Q: How does a binder grip a surface where acidic side chains, costly to pull out of water, sit beside hydrophobic ones? That is the problem this site on a thioredoxin-like fold domain-containing protein poses for a nanobody.

Target: MENKIYMLSTQSCTRCPIVKSQLADKNVDVEYVDVEETPDIAVEHGIMSVPAIIDNRQGDDTVYKGQMECMQFVGTLG

Starting nanobody: EVKLVESGGGLVQPGGSLRLSCAASGRTSAIKWMGWYRQTPGKQRDLVAGISSTGRTYYGDSVKGRFTISRDNTKNTVYLQMNSLKPEDTAVYYCAALLGGYYDSLFSLYWGQGTQVTVSS

Folding the sequences together gives this model.
Amino acid sequence: MENKIYMLSTQSCTRCPIVKSQLADKNVDVEYVDVEETPDIAVEHGIMSVPAIIDNRQGDDTVYKGQMECMQFVGTLG
Amino acid sequence: EVKLVESGGGLVQPGGSLRLSCAASGRTSAIKWMGWYRQTPGKQRDLVAGISSTGRTYYGDSVKGRFTISRDNTKNTVYLQMNSLKPEDTAVYYCAALLGGYYDSLFSLYWGQGTQVTVSS
């Protein structure tokens, strides 16, 4: 994985757009992953629901699961 | 609520070919993705190939150009054509299916029982 933030979503995810909107307002490098097209990153990290974020900016794979954790993480970004 | 049955494994010489099949039954309309994983003793299952409900395919680097995944939607069956087999392809191969949720979006990965592929002289 590259040193950036990964935003995991599906097209049917009703809570994912809110997280994506907040992320789009931040000046960070984000890769958006559709889990239904490429589920391997979700499976490898034990992620079974969306929205989810993997923060790999430091190479240490911190996972945030669900809308509340994702929004809290995004709130820490400058 | 989805059952996956693999077939087509066996013993083959290096350079040979095998075709694996995975037939899905049950709530097959909820399947968003199907794929093949393989596992050697003492290691985690590795994703070999996958195909989404929209037809996008994925291949692991070690199998690109040698393996081909395809799908027959009329039979809810995916196939893995394995050509130019090498001893390092020896593993138990598992079919997997990802079922999508329609809410805030739990999803489940279902597994088959596995089929042994052995590449040896």
């Amino acid at each position: 994985m590259e040193n950036k933030i990964y935003m995991l979503s599906t097209q049917s995810c009703t809570r994912c757009p809110i997280v994506k909107s907040q992320l789009a307002d931040k000046n960070v490098d984000v890769e958006y992953v559709d889990v239904e097209e490429t589920p391997d990153i979700a499976v490898e990290h034990g992620i079974m629901s969306v929205p989810a974020i993997i923060d790999n900016r430091q190479g240490d794979d911190t996972v945030y699961k669900g809308q509340m954790e994702c929004m809290q993480f995004v709130g820490t970004l400058g | 609520e989805v059952k996956l049955v693999e077939s087509g494994g066996g013993l083959v010489q290096p350079g040979g070919s095998l075709r694996l099949s995975c037939a899905a039954s049950g709530r097959t309309s909820a399947i968003k993705w199907m794929g093949w994983y393989r596992q050697t003793p003492g290691k985690q299952r590795d994703l070999v190939a996958g195909i989404s409900s929209t037809g996008r395919t994925y291949y692991g680097d070690s199998v690109k150009g040698r393996f081909t995944i395809s799908r027959d939607n009329t039979k809810n069956t995916v196939y893995l054509q394995m050509n130019s087999l090498k001893p390092e392809d020896t593993a138990v191969y598992y079919c997997a299916a990802l079922l999508g949720g329609y809410y805030d979006s739990l999803f489940s990965l279902y597994w088959g029982q596995g089929t042994q592929v052995t590449v040896s002289s």

A: A ranked series of variants offers clues. All structures and binding changes here come from computer prediction, not laboratory measurement. Numbering is sequential along each chain rather than by an antibody scheme.

Q: What does the first round's swap, L109F in CDR3, do?

A: It gives a far better predicted binder, which becomes the running best. Leucine touches only target Val43, while the larger ring also reaches Pro39. Elsewhere, binder Tyr37 gains a hydrogen bond to target Asp40, though some other packing is lost.

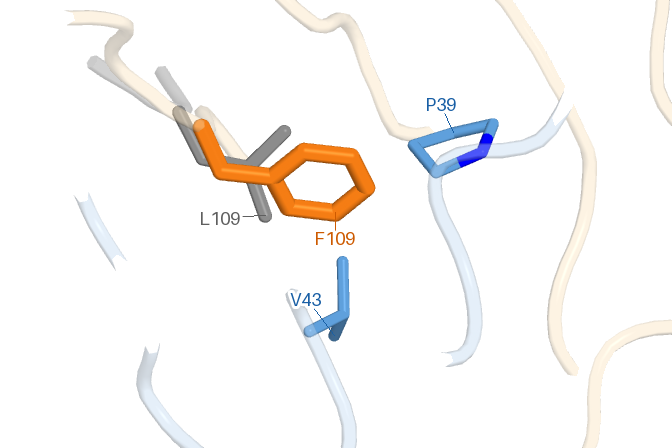
L109F beside target Pro39 and Val43, with the old side chain gray, the new one orange and target residues blue. Each close-up shows one of several predicted models, with close polar atoms joined by dashes; a bond that most other predictions lack is treated as absent in the text.

Q: What about Y58D/L106T?

A: The calculation favors the pair, and both carry forward. In CDR2, Asp58 grazes target Thr38, where tyrosine has no lasting contact. In CDR3, either residue at 106 only brushes target Met48 and Ser49. Binder Tyr37 adds packing against target Val43, but neither swap can be credited alone.

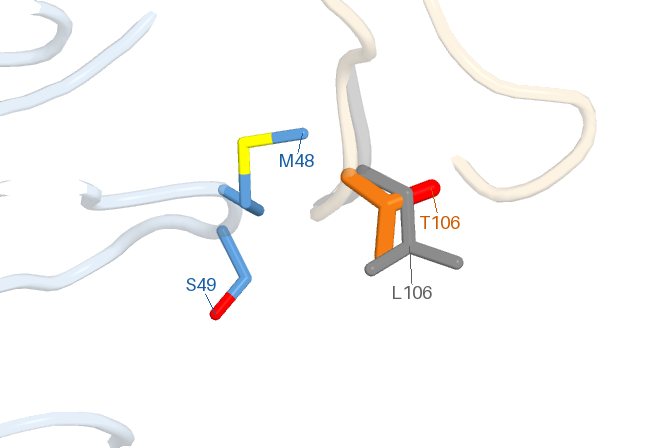
L106T near target Met48 and Ser49.

Q: How does S52Y/D104Y fare?

A: It is predicted to be very damaging and is dropped. In the running best, CDR2's Ser52 hydrogen-bonds to target Glu37, and CDR3's Asp104 rests against target Ser12. The variant cannot be placed reliably, so crowding at 52 is only an inference.

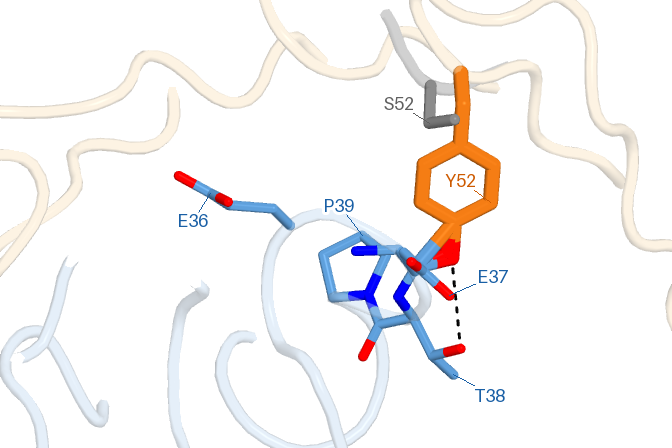
S52Y with target Glu36, Glu37, Thr38 and Pro39.

Q: And K32R/S52R?

A: This is expected to be a much weaker binder. CDR1's Arg32 meets target Glu36 as lysine does. Arg52 forms a salt bridge with target Glu37, but the hydrogen bonds from binder Ser52 and Thr54 disappear. Matching charge may not make up for a disturbed fit.

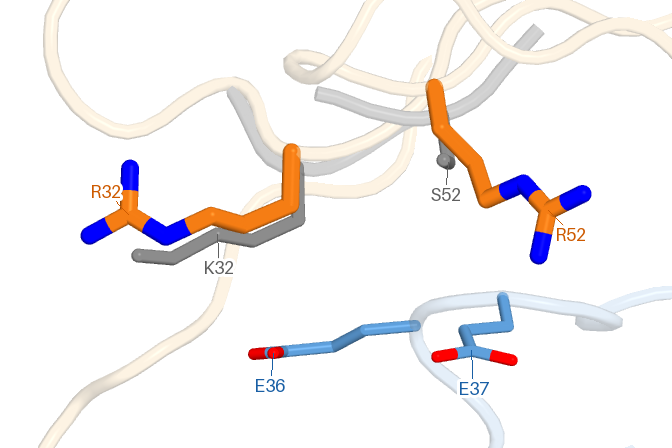
S52R and K32R beside target Glu36 and Glu37.

Q: What happens with S52D/S108G?

A: The calculation disfavors it. Asp52 lies against target Glu37 without serine's hydrogen bond, and binder Thr54 loses its bond too, plausibly because like charges repel. CDR3 position 108 only skims target Met48 either way.

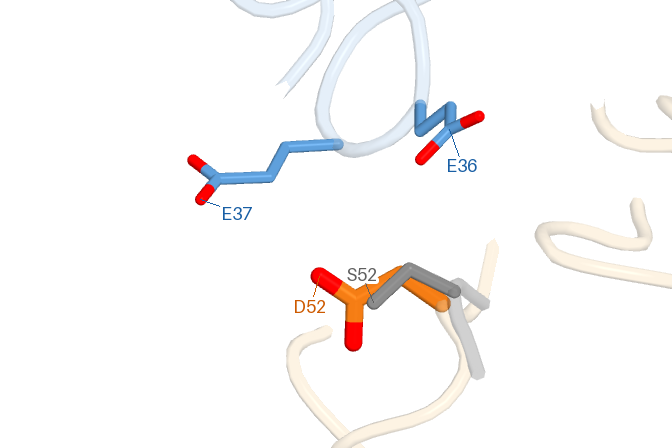
S52D beside target Glu36 and Glu37.

Q: What of T57L/G100P?

A: It is predicted to improve binding and becomes the running best. Neither residue at CDR2 position 57 holds a target contact, and CDR3's Pro100 gives up glycine's faint touch on target Glu36. Proline might stiffen the loop, but the contacts do not explain the gain.

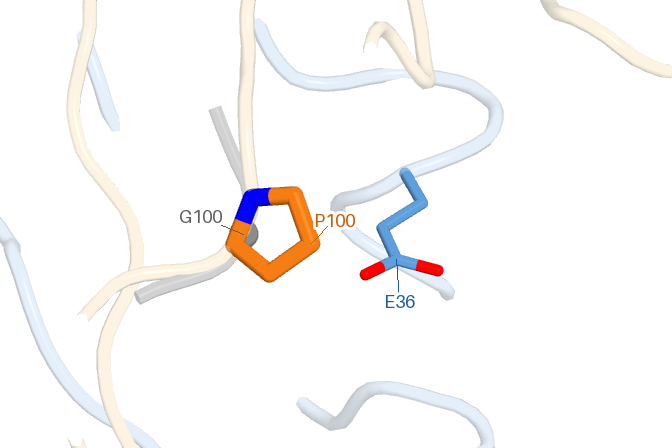
G100P near target Glu36.

Q: How does L98Y in CDR3 compare?

A: It is a poorer predicted binder, so leucine stays. Leu98 sits against target Val35 and Pro39; tyrosine keeps both and adds Glu36. A bulkier side chain with a polar tip may suit this hydrophobic spot less well.

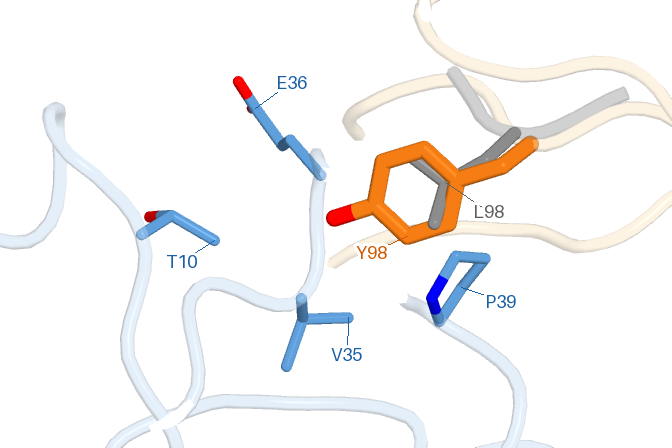
L98Y with target Thr10, Val35, Glu36 and Pro39.

Q: And W33R in CDR1?

A: It is predicted to impair binding severely. Tryptophan lies against target Pro39, whereas the arginine variant has no dependable modelled arrangement. A broad aromatic face pairs well with proline's ring, and a flexible, charged chain probably cannot substitute.

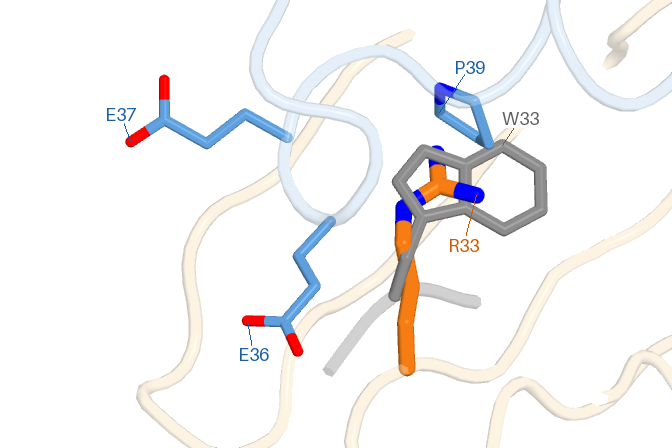
W33R with target Glu36, Glu37 and Pro39.

Q: What does W33L/T106L give?

A: A far poorer predicted binder, with uncertain placement on the target. Position 106 is peripheral and holds leucine in earlier running bests, so losing tryptophan's contact with target Pro39 is the likelier cause, though this round does not isolate it.

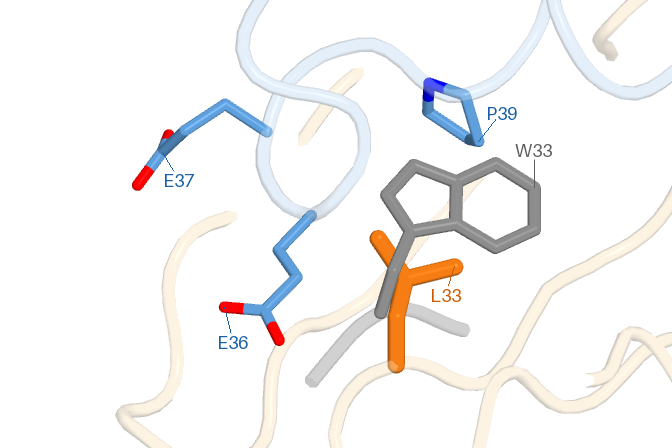
W33L with target Glu36, Glu37 and Pro39.

Q: How about D104F?

A: It is predicted to be tolerated, leaving the running best unchanged. Asp104 now hydrogen-bonds to target Thr14 and, through its backbone, to Ser12. Phenylalanine keeps no stable contact, which suggests that these bonds contribute little net benefit.

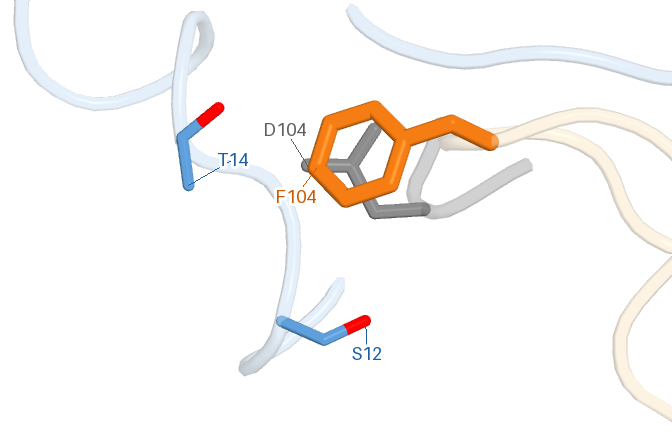
D104F near target Ser12 and Thr14.

Q: What does F107V in CDR3 do?

A: Predicted binding is about the same, and Phe107 stays. Its contacts span target Val35, Ala42, Ile47, Met48 and Ser49. Valine retains just Val35 and Met48, including the backbone-to-backbone hydrogen bond with Met48, so those may be the interactions that matter.

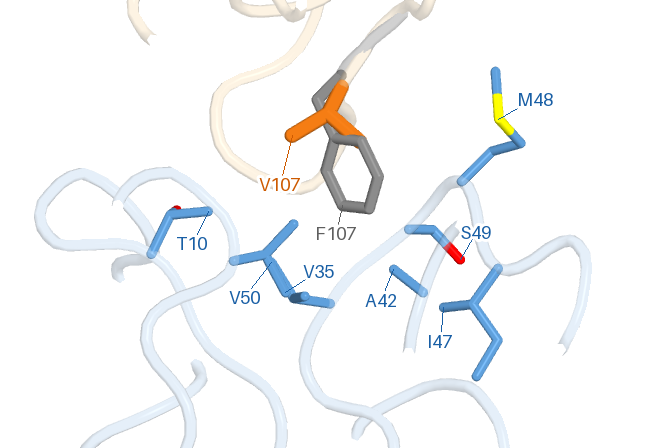
F107V amid target Val35, Ala42, Ile47, Met48 and Ser49.

Q: And R56K/T106E?

A: The calculation is indifferent, so neither is kept. In CDR2, lysine leans on target Thr38 as arginine does, while Glu106 remains at the fringe of target Met48 and Ser49. Binder Asp104 gains a hydrogen bond to the target's Thr14 backbone, without evident benefit.

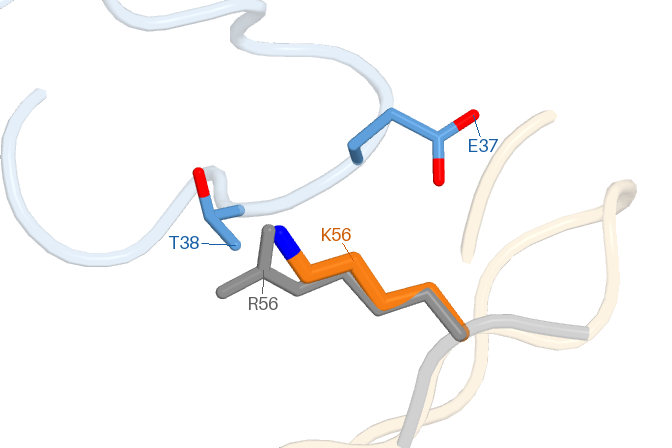
R56K beside target Glu37 and Thr38.

Q: What comes of S52P/F107E?

A: It is strongly disfavored by the calculation, with no trustworthy structure to inspect. Proline removes the hydroxyl that serine offers target Glu37, and glutamate puts charge where phenylalanine meets target Val35 and Met48. Either could be responsible.

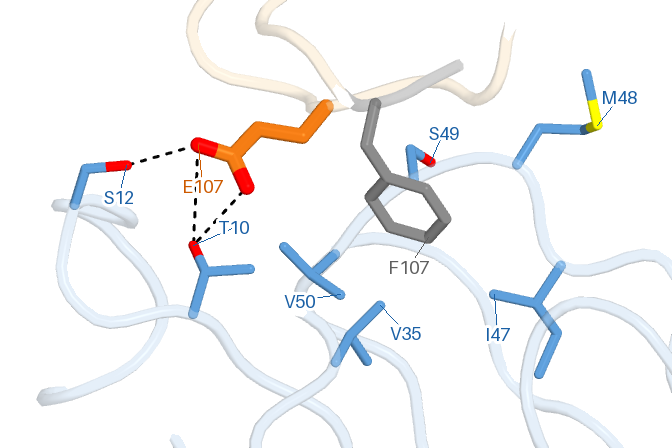
F107E with target Val35, Ile47, Met48, Ser49 and Val50.

Q: What about F109L, restoring the starting residue?

A: It is predicted to be tolerated, though Phe109 stays. Leucine keeps target Val43 and loses Pro39. The contacts do not explain the contrast with the first round; perhaps the swaps adopted since make the ring less necessary.

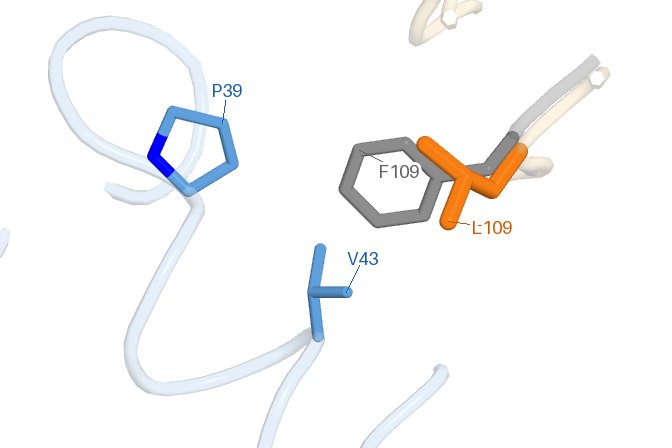
F109L beside target Pro39 and Val43.

Q: How does W33H/D58N turn out?

A: A weaker binder is expected. Histidine still meets target Pro39, and Asn58 trades a light touch on target Thr38 for a hydrogen bond to the Glu37 backbone. However, binder Tyr37 loses its bond to target Asp40, and binder Arg56 and Leu98 lose packing on target Thr38 and Pro39, respectively. The smaller ring may support its neighbors less well, although the swaps are not separated.

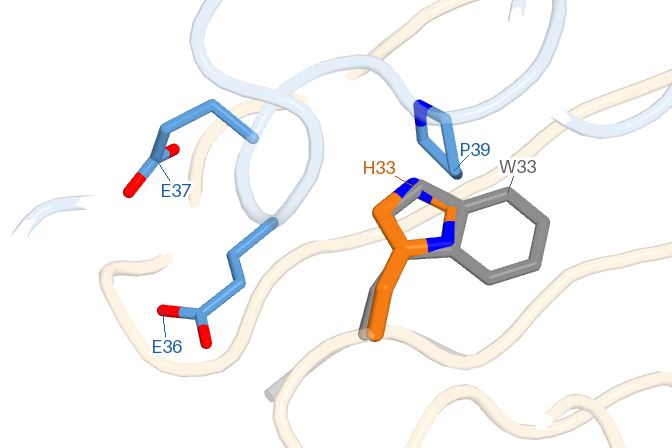
W33H with target Glu36, Glu37 and Pro39.

Q: What about T54R/D104Y?

A: Predicted binding hardly changes, and the running best stands. Arg54 replaces threonine's hydrogen bond to target Glu37 with salt bridges to Asp34 and Glu37 and a hydrogen bond to Gln11. Tyr104 loses target Ser12 but packs against and hydrogen-bonds to Thr14. The cost of shedding water may offset the new polar contacts.

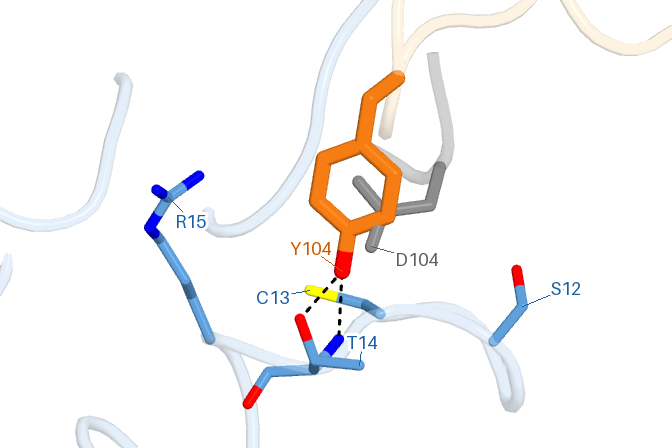
D104Y with target Ser12, Cys13, Thr14 and Arg15.

Q: And K32N/S52K?

A: The pair is predicted to be highly damaging. It removes the lysine lying against target Glu36 and the serine bonded to Glu37, and the resulting complex is too uncertain to read. A poor fit at 52 would agree with earlier rounds, but Asn32 may contribute.

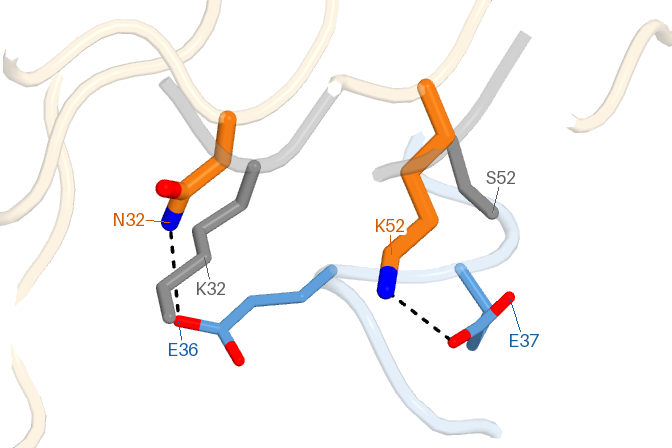
S52K and K32N near target Glu36 and Glu37.

Q: Which design is best overall?

A: The one carrying T57L/Y58D/G100P/L106T/L109F, a far better predicted binder than the start, with a confidently modelled interface.

Its sequence: EVKLVESGGGLVQPGGSLRLSCAASGRTSAIKWMGWYRQTPGKQRDLVAGISSTGRLDYGDSVKGRFTISRDNTKNTVYLQMNSLKPEDTAVYYCAALLPGYYDSTFSFYWGQGTQVTVSS

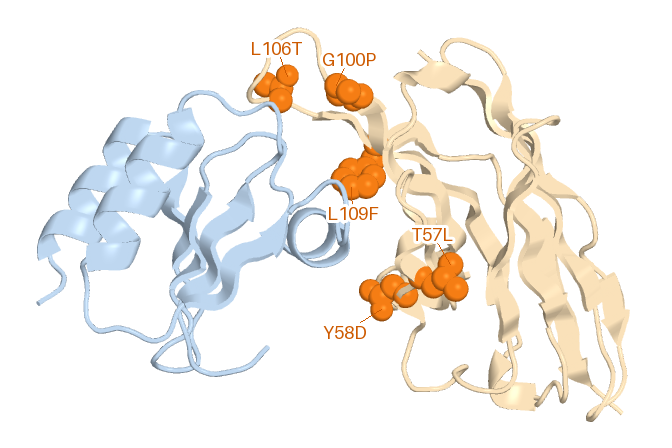
The final complex, with the target pale blue, the binder pale orange and side chains that differ from the start as orange spheres.

Q: So what does this target want from a binder?

A: The predictions favor hydrophobic cover for target Val35, Pro39 and Val43: tryptophan at binder position 33, leucine rather than tyrosine at 98, and phenylalanine at 109, although leucine suffices there in the final background. Phenylalanine or valine serves at 107, where the backbone pairs with target Met48.

For the acidic residues, the favored design uses neutral hydrogen-bond donors: binder Ser52 and Thr54 at target Glu37, and framework Tyr37 at target Asp40. Binder positions 54, 56, 104 and 106 appear to allow some variety.

The predictions argue against replacing Trp33 and, less certainly, against charge at 107. They also favor keeping small, polar Ser52, since every variant lacking it fares worse, though each carries a second swap.